# A nanobody at the surface of an anti-sigma factor antagonist

The target is an anti-sigma factor antagonist from Streptosporangiaceae.

Target sequence: MFQADLTINDGIVVIQLSGDLDASSAPSFHEILQQAAGHSPERLCLAMHNLKYISSAGVRGLVFARQKMGDDVEVIVEGANESVAETIRLTGMEHALTIRSSFSG

Starting nanobody, numbered sequentially rather than by an antibody scheme: EVQLVESGGGLVQAGGSLRLFCAASGFTLGDFLVAWLRQAPGKRREWVALILDEGFTKYADSVKDRFTISRDNAKNTVSLQMNSLKPEDTAIYFCARRQSRSPALWGQGTQVTVSS

Predicted complex (target, then binder):
């Protein structure tokens, strides 16, 4: 159900997230965030185009991502659906993250 | 029927304190993340504080060390203790809960007015 796929593009690490980010998947998210930090990126993009749901455990994962990357790394959330985006906004993370829509058309 | 109702707002002098309550009916608030947000007239809604169902808390920089969010599951409430209030804290304060795929549930808001 949950998948997280890491790719690297010119100083940007992209993590493609799909499925549900919840208590059962949060450890996998933590692990891939540690891998992303190991590449010392300038920017981390959390691509959420296929992410259906985020729970409180997932919110903790986003807090961890912000902390792990440090102040010098831009953390981007891209393509979150309205449900996920609303949850992120209610957590106050929109000031610590760059939030982008994936709308085209 | 599920509802959130804010209470505890009012008029207070700068430097004073207020305690806001977010009370839930029709569901168990302890299963949800809960946020406080505020909105002054003519301004965008501003996030204030968060409490997760497992107890983690987070605050906006503008209220850090002055406000405390806490949960009372026996009373099915979340509260916001606001100390050292400033005129810029004047706003309507809303609580919201969120979890799962359902839309956020918002209360109607409670007015806080801080005078000099």
């Amino acid at each position: 159900m949950f998948q997280a796929d890491l790719t690297i593009n010119d100083g940007i690490v992209v993590i493609q997230l799909s499925g549900d980010l919840d208590a059962s998947s949060a450890p996998s998210f933590h692990e891939i965030l540690q891998q992303a930090a190991g590449h010392s990126p300038e920017r981390l993009c959390l691509a959420m185009h296929n992410l259906k749901y985020i729970s409180s455990a997932g919110v903790r994962g986003l807090v961890f991502a912000r902390q792990k990357m440090g102040d010098d790394v831009e953390v981007i959330v891209e393509g979150a659906n309205e449900s996920v985006a609303e949850t992120i906004r209610l957590t106050g993370m929109e000031h610590a993250l760059t939030i982008r829509s994936s709308f085209s058309g | 029927e599920v509802q959130l109702v804010e209470s505890g707002g009012g008029l207070v002098q700068a430097g004073g304190s207020l305690r806001l309550f977010c009370a839930a009916s029709g569901f168990t608030l302890g299963d949800f993340l809960v946020a406080w947000l505020r909105q002054a007239p003519g301004k965008r809604r501003e996030w204030v504080a968060l409490i997760l169902d497992e107890g983690f808390t987070k605050y906006a920089d503008s209220v850090k060390d002055r406000f405390t969010i806490s949960r009372d599951n026996a009373k099915n409430t979340v509260s916001l203790q606001m100390n050292s209030l400033k005129p810029e804290d004047t706003a309507i304060y809303f609580c919201a809960r969120r979890q799962s795929r359902s839309p956020a549930l918002w209360g109607q808001g409670t007015q806080v007015t801080v005078s000099s």

All structures and binding effects here are computed, not measured, and may be mistaken.

## CDR1 and CDR2 along the target's helices

What L33P+E54Y does to predicted binding is weaken it severely. In the starting design, the first incumbent, CDR1's Leu33 grazes the target's Ser56, Val59 and Thr87, while CDR2's Glu54 forms a salt bridge with the target's Arg60. The variant cannot be placed reliably on the target. Tyrosine lacks the charge for that bridge and proline constrains the backbone, but this round cannot separate their effects.

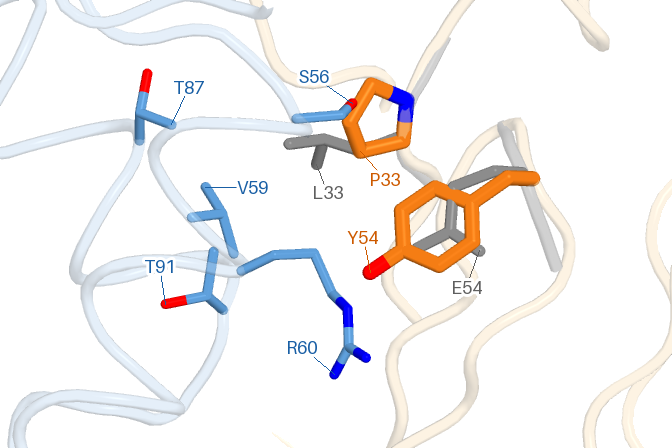
L33P+E54Y laid onto the earlier design's pose, with old side chains gray, new ones orange, and the target's Ser56, Val59, Arg60, Thr87 and Thr91 blue. In every panel, a dashed line is a polar contact in that particular model; the discussion ignores those that don't recur across predictions.

The F56Y variant is expected to keep roughly the incumbent's affinity. Phe56 of CDR2 lies against the target's Arg60 and Val63, and tyrosine does the same. The ring appears to do the work, with the hydroxyl adding little. The incumbent keeps Phe56.

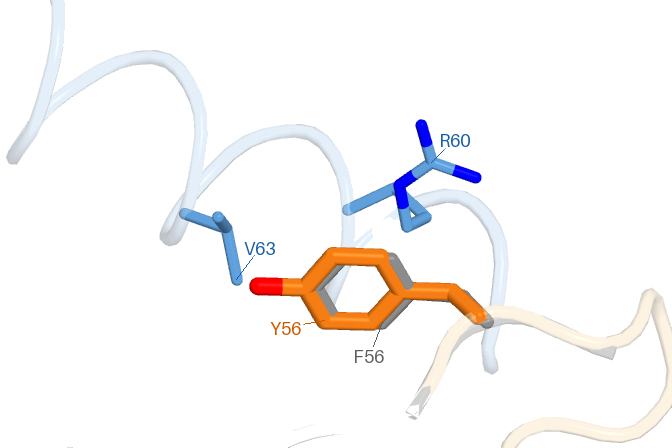
F56Y beside the target's Arg60 and Val63.

## The flanks of the interface

Modelled binding after A104H deteriorates. Ala104 in CDR3 only brushes the target's Glu86 and Leu90, whereas histidine rests against Glu86. The binder's Ala96 gains contact with Leu90, but its Arg98 loses a salt bridge to Glu86 and its Leu52 leaves the target's Ser56. The larger side chain may unsettle the fit around it, and the edit is dropped.

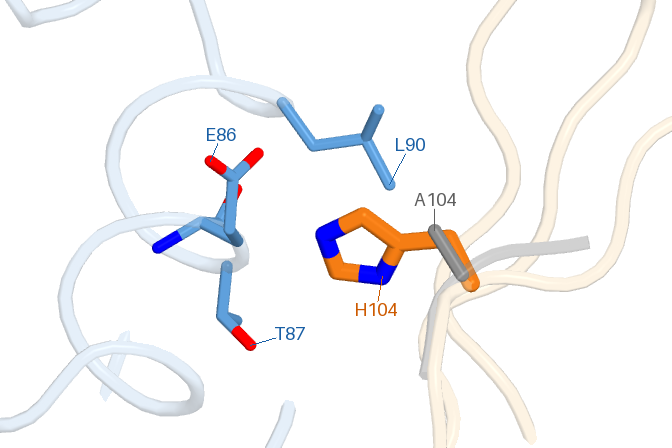
A104H with the target's Glu86, Thr87 and Leu90.

Judged against the incumbent, the L52Y variant's predicted hold on the target is far looser. Leu52 of CDR2 nestles against the target's helical Ser56, Val59 and Arg60. With tyrosine, no dependable binding arrangement emerges. A site that suits a compact, branched aliphatic group plausibly cannot take a long, rigid ring with a polar tip.

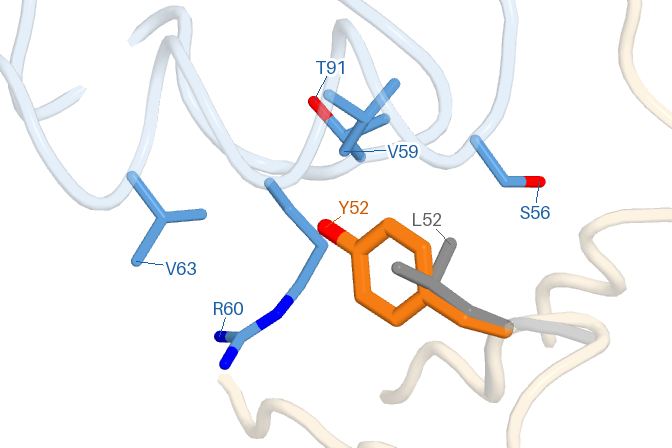
L52Y laid onto the earlier design's pose, near the target's Ser56, Val59, Arg60, Val63 and Thr91.

If the binder takes on L33P alone, its engagement with the target is predicted to be badly impaired. The complex again becomes uncertain, so proline suffices for a loss like that of the first round, and the effect of E54Y remains unknown. The binder's Leu33 touches the target too lightly for its contacts to explain this. It may instead support the shape of the binding surface.

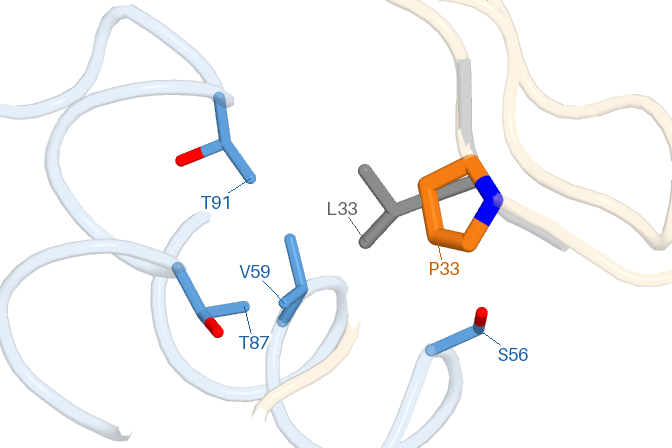
L33P with the target's Ser56, Val59, Thr87 and Thr91.

When introduced into this binder, A96I impairs computed binding. At this position at the base of CDR3, isoleucine makes the same glancing contact with the target's Leu90 as alanine. Meanwhile, the framework's Trp106 loses its contact with Leu90, and the binder's Ser100 moves its backbone hydrogen bond from the target's Tyr53 to Ser83. The added bulk seems to disturb its neighbours without filling useful space, and Ala96 stays.

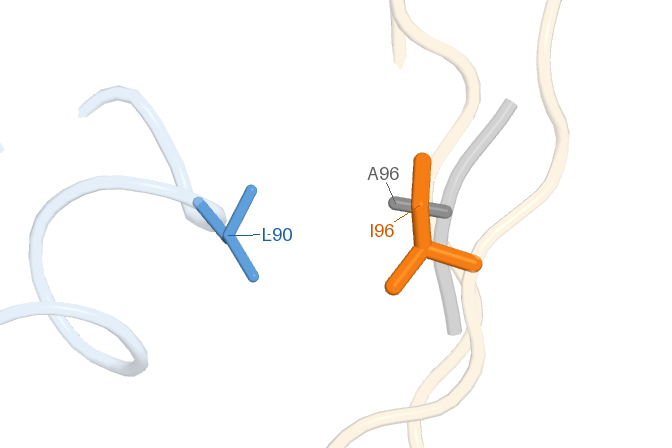
A96I next to the target's Leu90.

What L52Q+A104N does to predicted binding is weaken it sharply. Polar amides replace both the binder's Leu52, seated on the target's Ser56, Val59 and Arg60, and its Ala104, at the edge of Glu86 and Leu90. No credible docking results. Losing leucine's nonpolar fit would be consistent with the L52Y round, although either edit could be responsible.

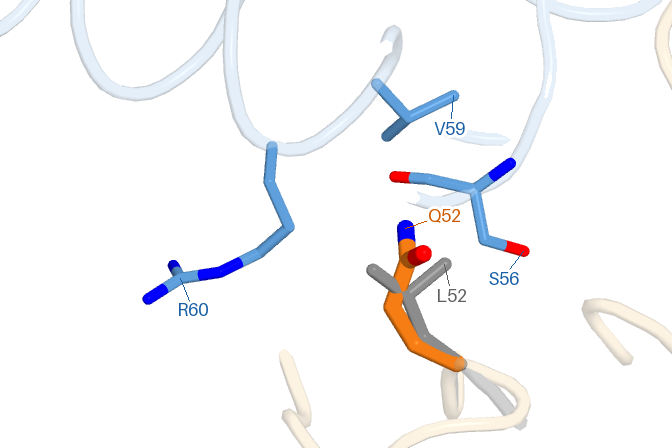
L52Q laid onto the earlier design's pose, with the target's Ser56, Val59 and Arg60.

The L33G variant is expected to lose much of its affinity. Glycine removes the side chain that skims the target's Ser56, Val59 and Thr87, and the binder's position becomes indeterminate. Glycine loosens a backbone and proline stiffens it, yet both fare poorly here. Both sacrifice leucine's bulk and disfavor regular strand structure, which suggests a structural role for Leu33.

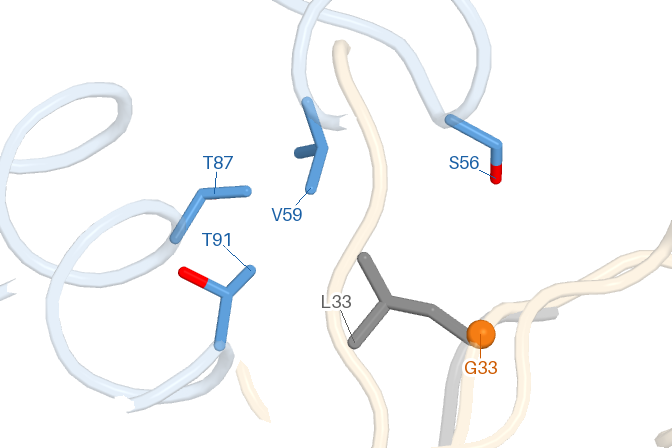
L33G with the target's Ser56, Val59, Thr87 and Thr91.

Modelled binding after K58H+P103G deteriorates greatly. In the incumbent, Lys58 of CDR2 leans on the target's Met93, and Pro103 of CDR3 just reaches its Glu86. The variant yields no trustworthy complex. Histidine lacks lysine's flexible reach and glycine releases proline's restraint on the loop, but the loss cannot be assigned to either.

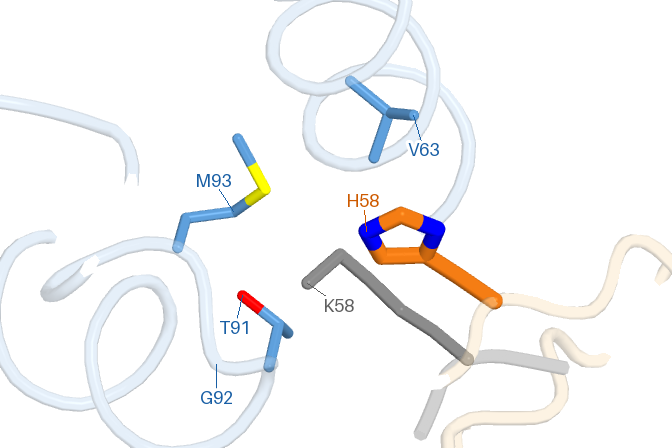
K58H near the target's Val63, Thr91, Gly92 and Met93.

## CDR3 between the target's Tyr53 and Glu86

Judged against the incumbent, the R98Q variant's predicted hold is firmer. Arg98 in CDR3 hydrogen-bonds to the target's Ser83 and Thr87, forms a salt bridge with Glu86, and lies against Thr87 and Leu90. Glutamine retains only the packing with Thr87 and Leu90. However, the backbone of the binder's Ala104 now bonds to Glu86, and that of its Ser100 switches from the target's Tyr53 to Ser83.

A shorter, neutral side chain may let the loop settle against this helix. Salt bridges carry a cost in displaced water, so giving one up need not hurt. R98Q becomes the incumbent.

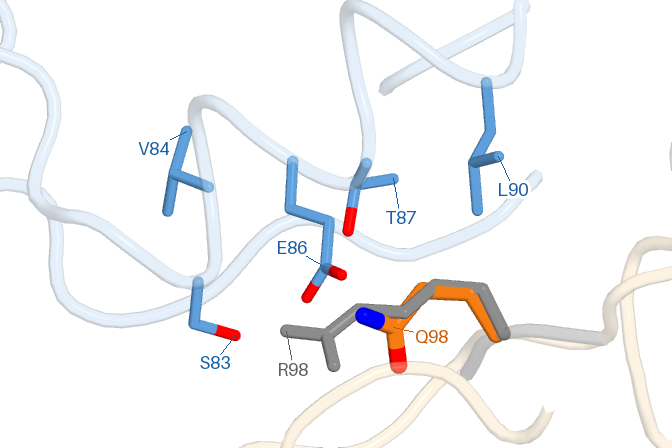
R98Q with the target's Ser83, Val84, Glu86, Thr87 and Leu90.

If the binder now takes on S100K, its predicted engagement will likely be preserved. Ser100's backbone bond to the target's Ser83 gives way to lysine lying along the target's Tyr53, while the binder's Arg101 loses contact with that ring. The binder's Gln98 gains hydrogen bonds to Thr87 and the Ile54 backbone on the target but leaves Leu90, which the framework's Trp47 picks up. These exchanges appear to cancel, and the incumbent is unchanged.

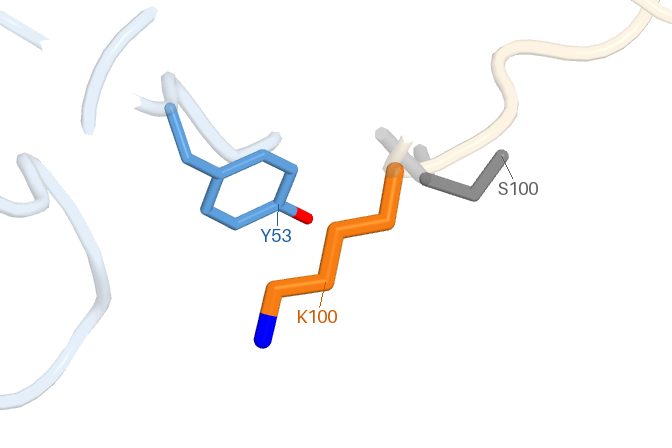
S100K beside the target's Tyr53.

When introduced into this binder, P103T impairs computed binding. Pro103 makes marginal contact with the target's Glu86, and threonine makes no lasting contact at all. The binder's Gln98 gains a bond to the target's Ile54 backbone but loses Leu90, and its Ser100 loses the bond to Ser83. Proline probably matters by shaping CDR3, and it is retained.

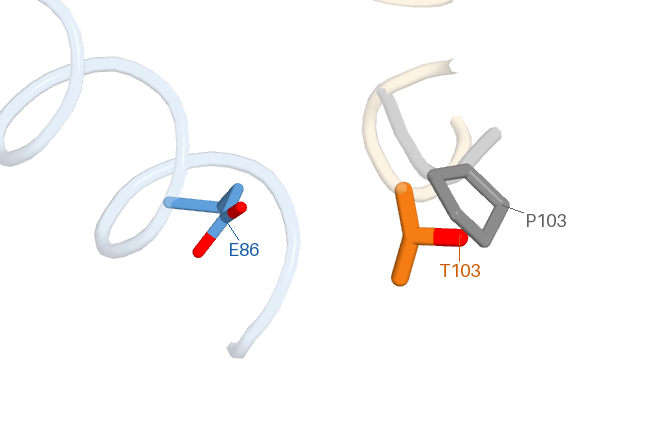
P103T near the target's Glu86.

What S100K+S102K does to predicted binding is strengthen it. Lys100 again trades the bond to the target's Ser83 for contact with Tyr53. Where Ser102 grazed Ser83, Lys102 grazes both Ser83 and Glu86. The binder's Leu33 and Trp47 gain contact with the target's Leu90, while Gln98 leaves it and bonds to the Ile54 backbone.

Because S100K alone makes little difference, S102K appears to supply the gain, at least alongside Lys100. Positive charge near the acidic Glu86 may help, although no salt bridge appears there. Both edits enter the incumbent.

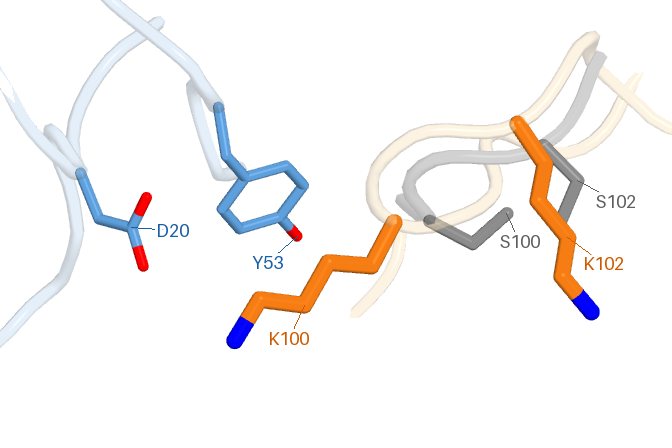
S100K+S102K, with the target's Asp20 and Tyr53.

The K58Y+A104K variant is expected to lose affinity heavily. In the incumbent, the binder's Lys58 sits at the fringe of the target's Thr91, Gly92 and Met93, and its Ala104 makes a backbone hydrogen bond to Glu86. The variant has no reliably modelled position. Crowding at 104 would fit the histidine and asparagine rounds, but the tyrosine could equally be at fault.

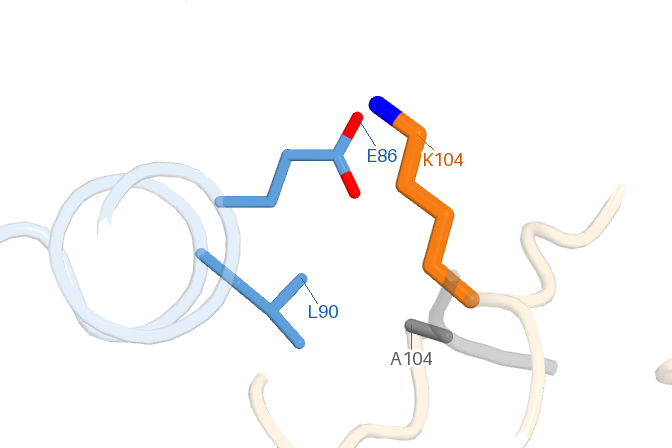
A104K with the target's Glu86 and Leu90.

## The outer contacts of CDR3 and CDR2

Modelled binding after R101Y improves. Arg101 of CDR3 forms a salt bridge with the target's Asp20 and rests against its Lys52 and Tyr53. Tyrosine hydrogen-bonds to Asp20 and lies against Asp20, Lys52 and Tyr53, although the binder's Gln98 loses its packing with the target's Thr87. The ring plausibly covers these loop residues better, keeping a polar link while removing positive charge near Lys52. R101Y is carried forward.

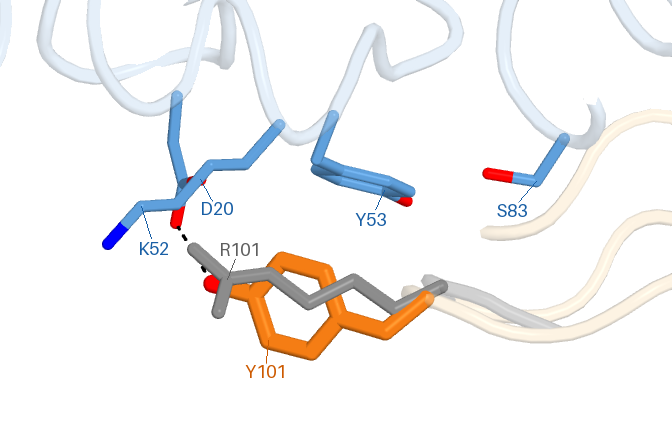
R101Y with the target's Asp20, Lys52, Tyr53 and Ser83.

Judged against this incumbent, the F56Y variant's predicted hold is neither firmer nor looser. The binder's Phe56 contacts the target's Arg60 and Val63, whereas tyrosine this time retains only Val63. The hydroxyl again brings no evident benefit, and phenylalanine stays.

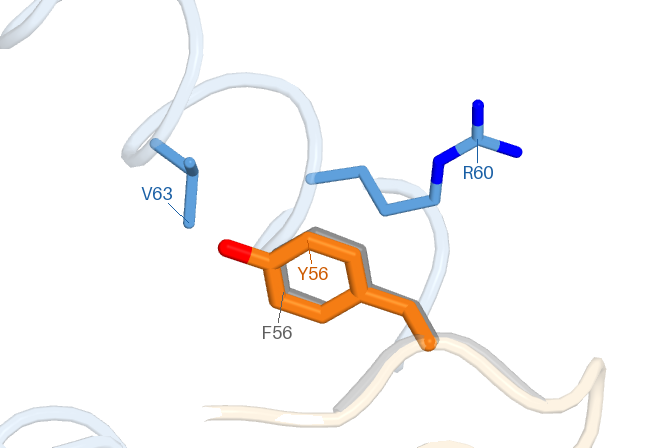
F56Y at the target's Arg60 and Val63.

## The interface as a whole

The best design carries R98Q+S100K+S102K+R101Y, all in CDR3. It is predicted to bind far better than the starting nanobody, with a confidently modelled interface.

Final sequence: EVQLVESGGGLVQAGGSLRLFCAASGFTLGDFLVAWLRQAPGKRREWVALILDEGFTKYADSVKDRFTISRDNAKNTVSLQMNSLKPEDTAIYFCARQQKYKPALWGQGTQVTVSS

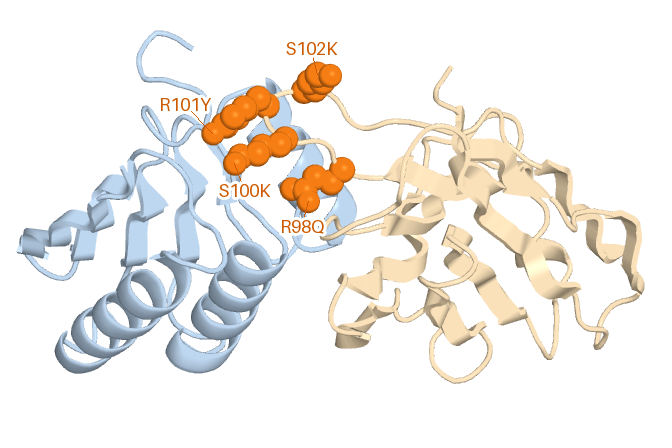
The final complex, with the target pale blue, the binder pale orange, and side chains that differ from the start as orange spheres.

The predictions favor a nonpolar cradle for the target's Leu90, formed by the binder's Leu33, Ala35, Leu37, Trp47, Ala96 and Trp106, with Leu50 against the neighbouring Thr91. Along the target's Ser56 to Val63 helix, they favor leucine at binder position 52 and an aromatic ring at 56. The binder's Asp53 bonds to Ser56 and its Glu54 pairs with Arg60, though neither is tested alone.

In CDR3, the predictions favor neutral glutamine at 98, bonding to the target's Ile54 backbone and Thr87, and tyrosine at 101, covering Asp20, Lys52 and Tyr53. They also favor lysines at 100 and 102 together, with Lys100 pairing with Asp20 in the final model. Small Ala104 offers its backbone to the target's Glu86.

They argue against proline or glycine at binder position 33, tyrosine at 52, added bulk at 96 or 104, and the loss of Pro103. Replacements at 58 fare poorly only in paired edits, so that position remains unresolved. Even residues that scarcely meet the target deserve care, since they may hold the binding loops in shape.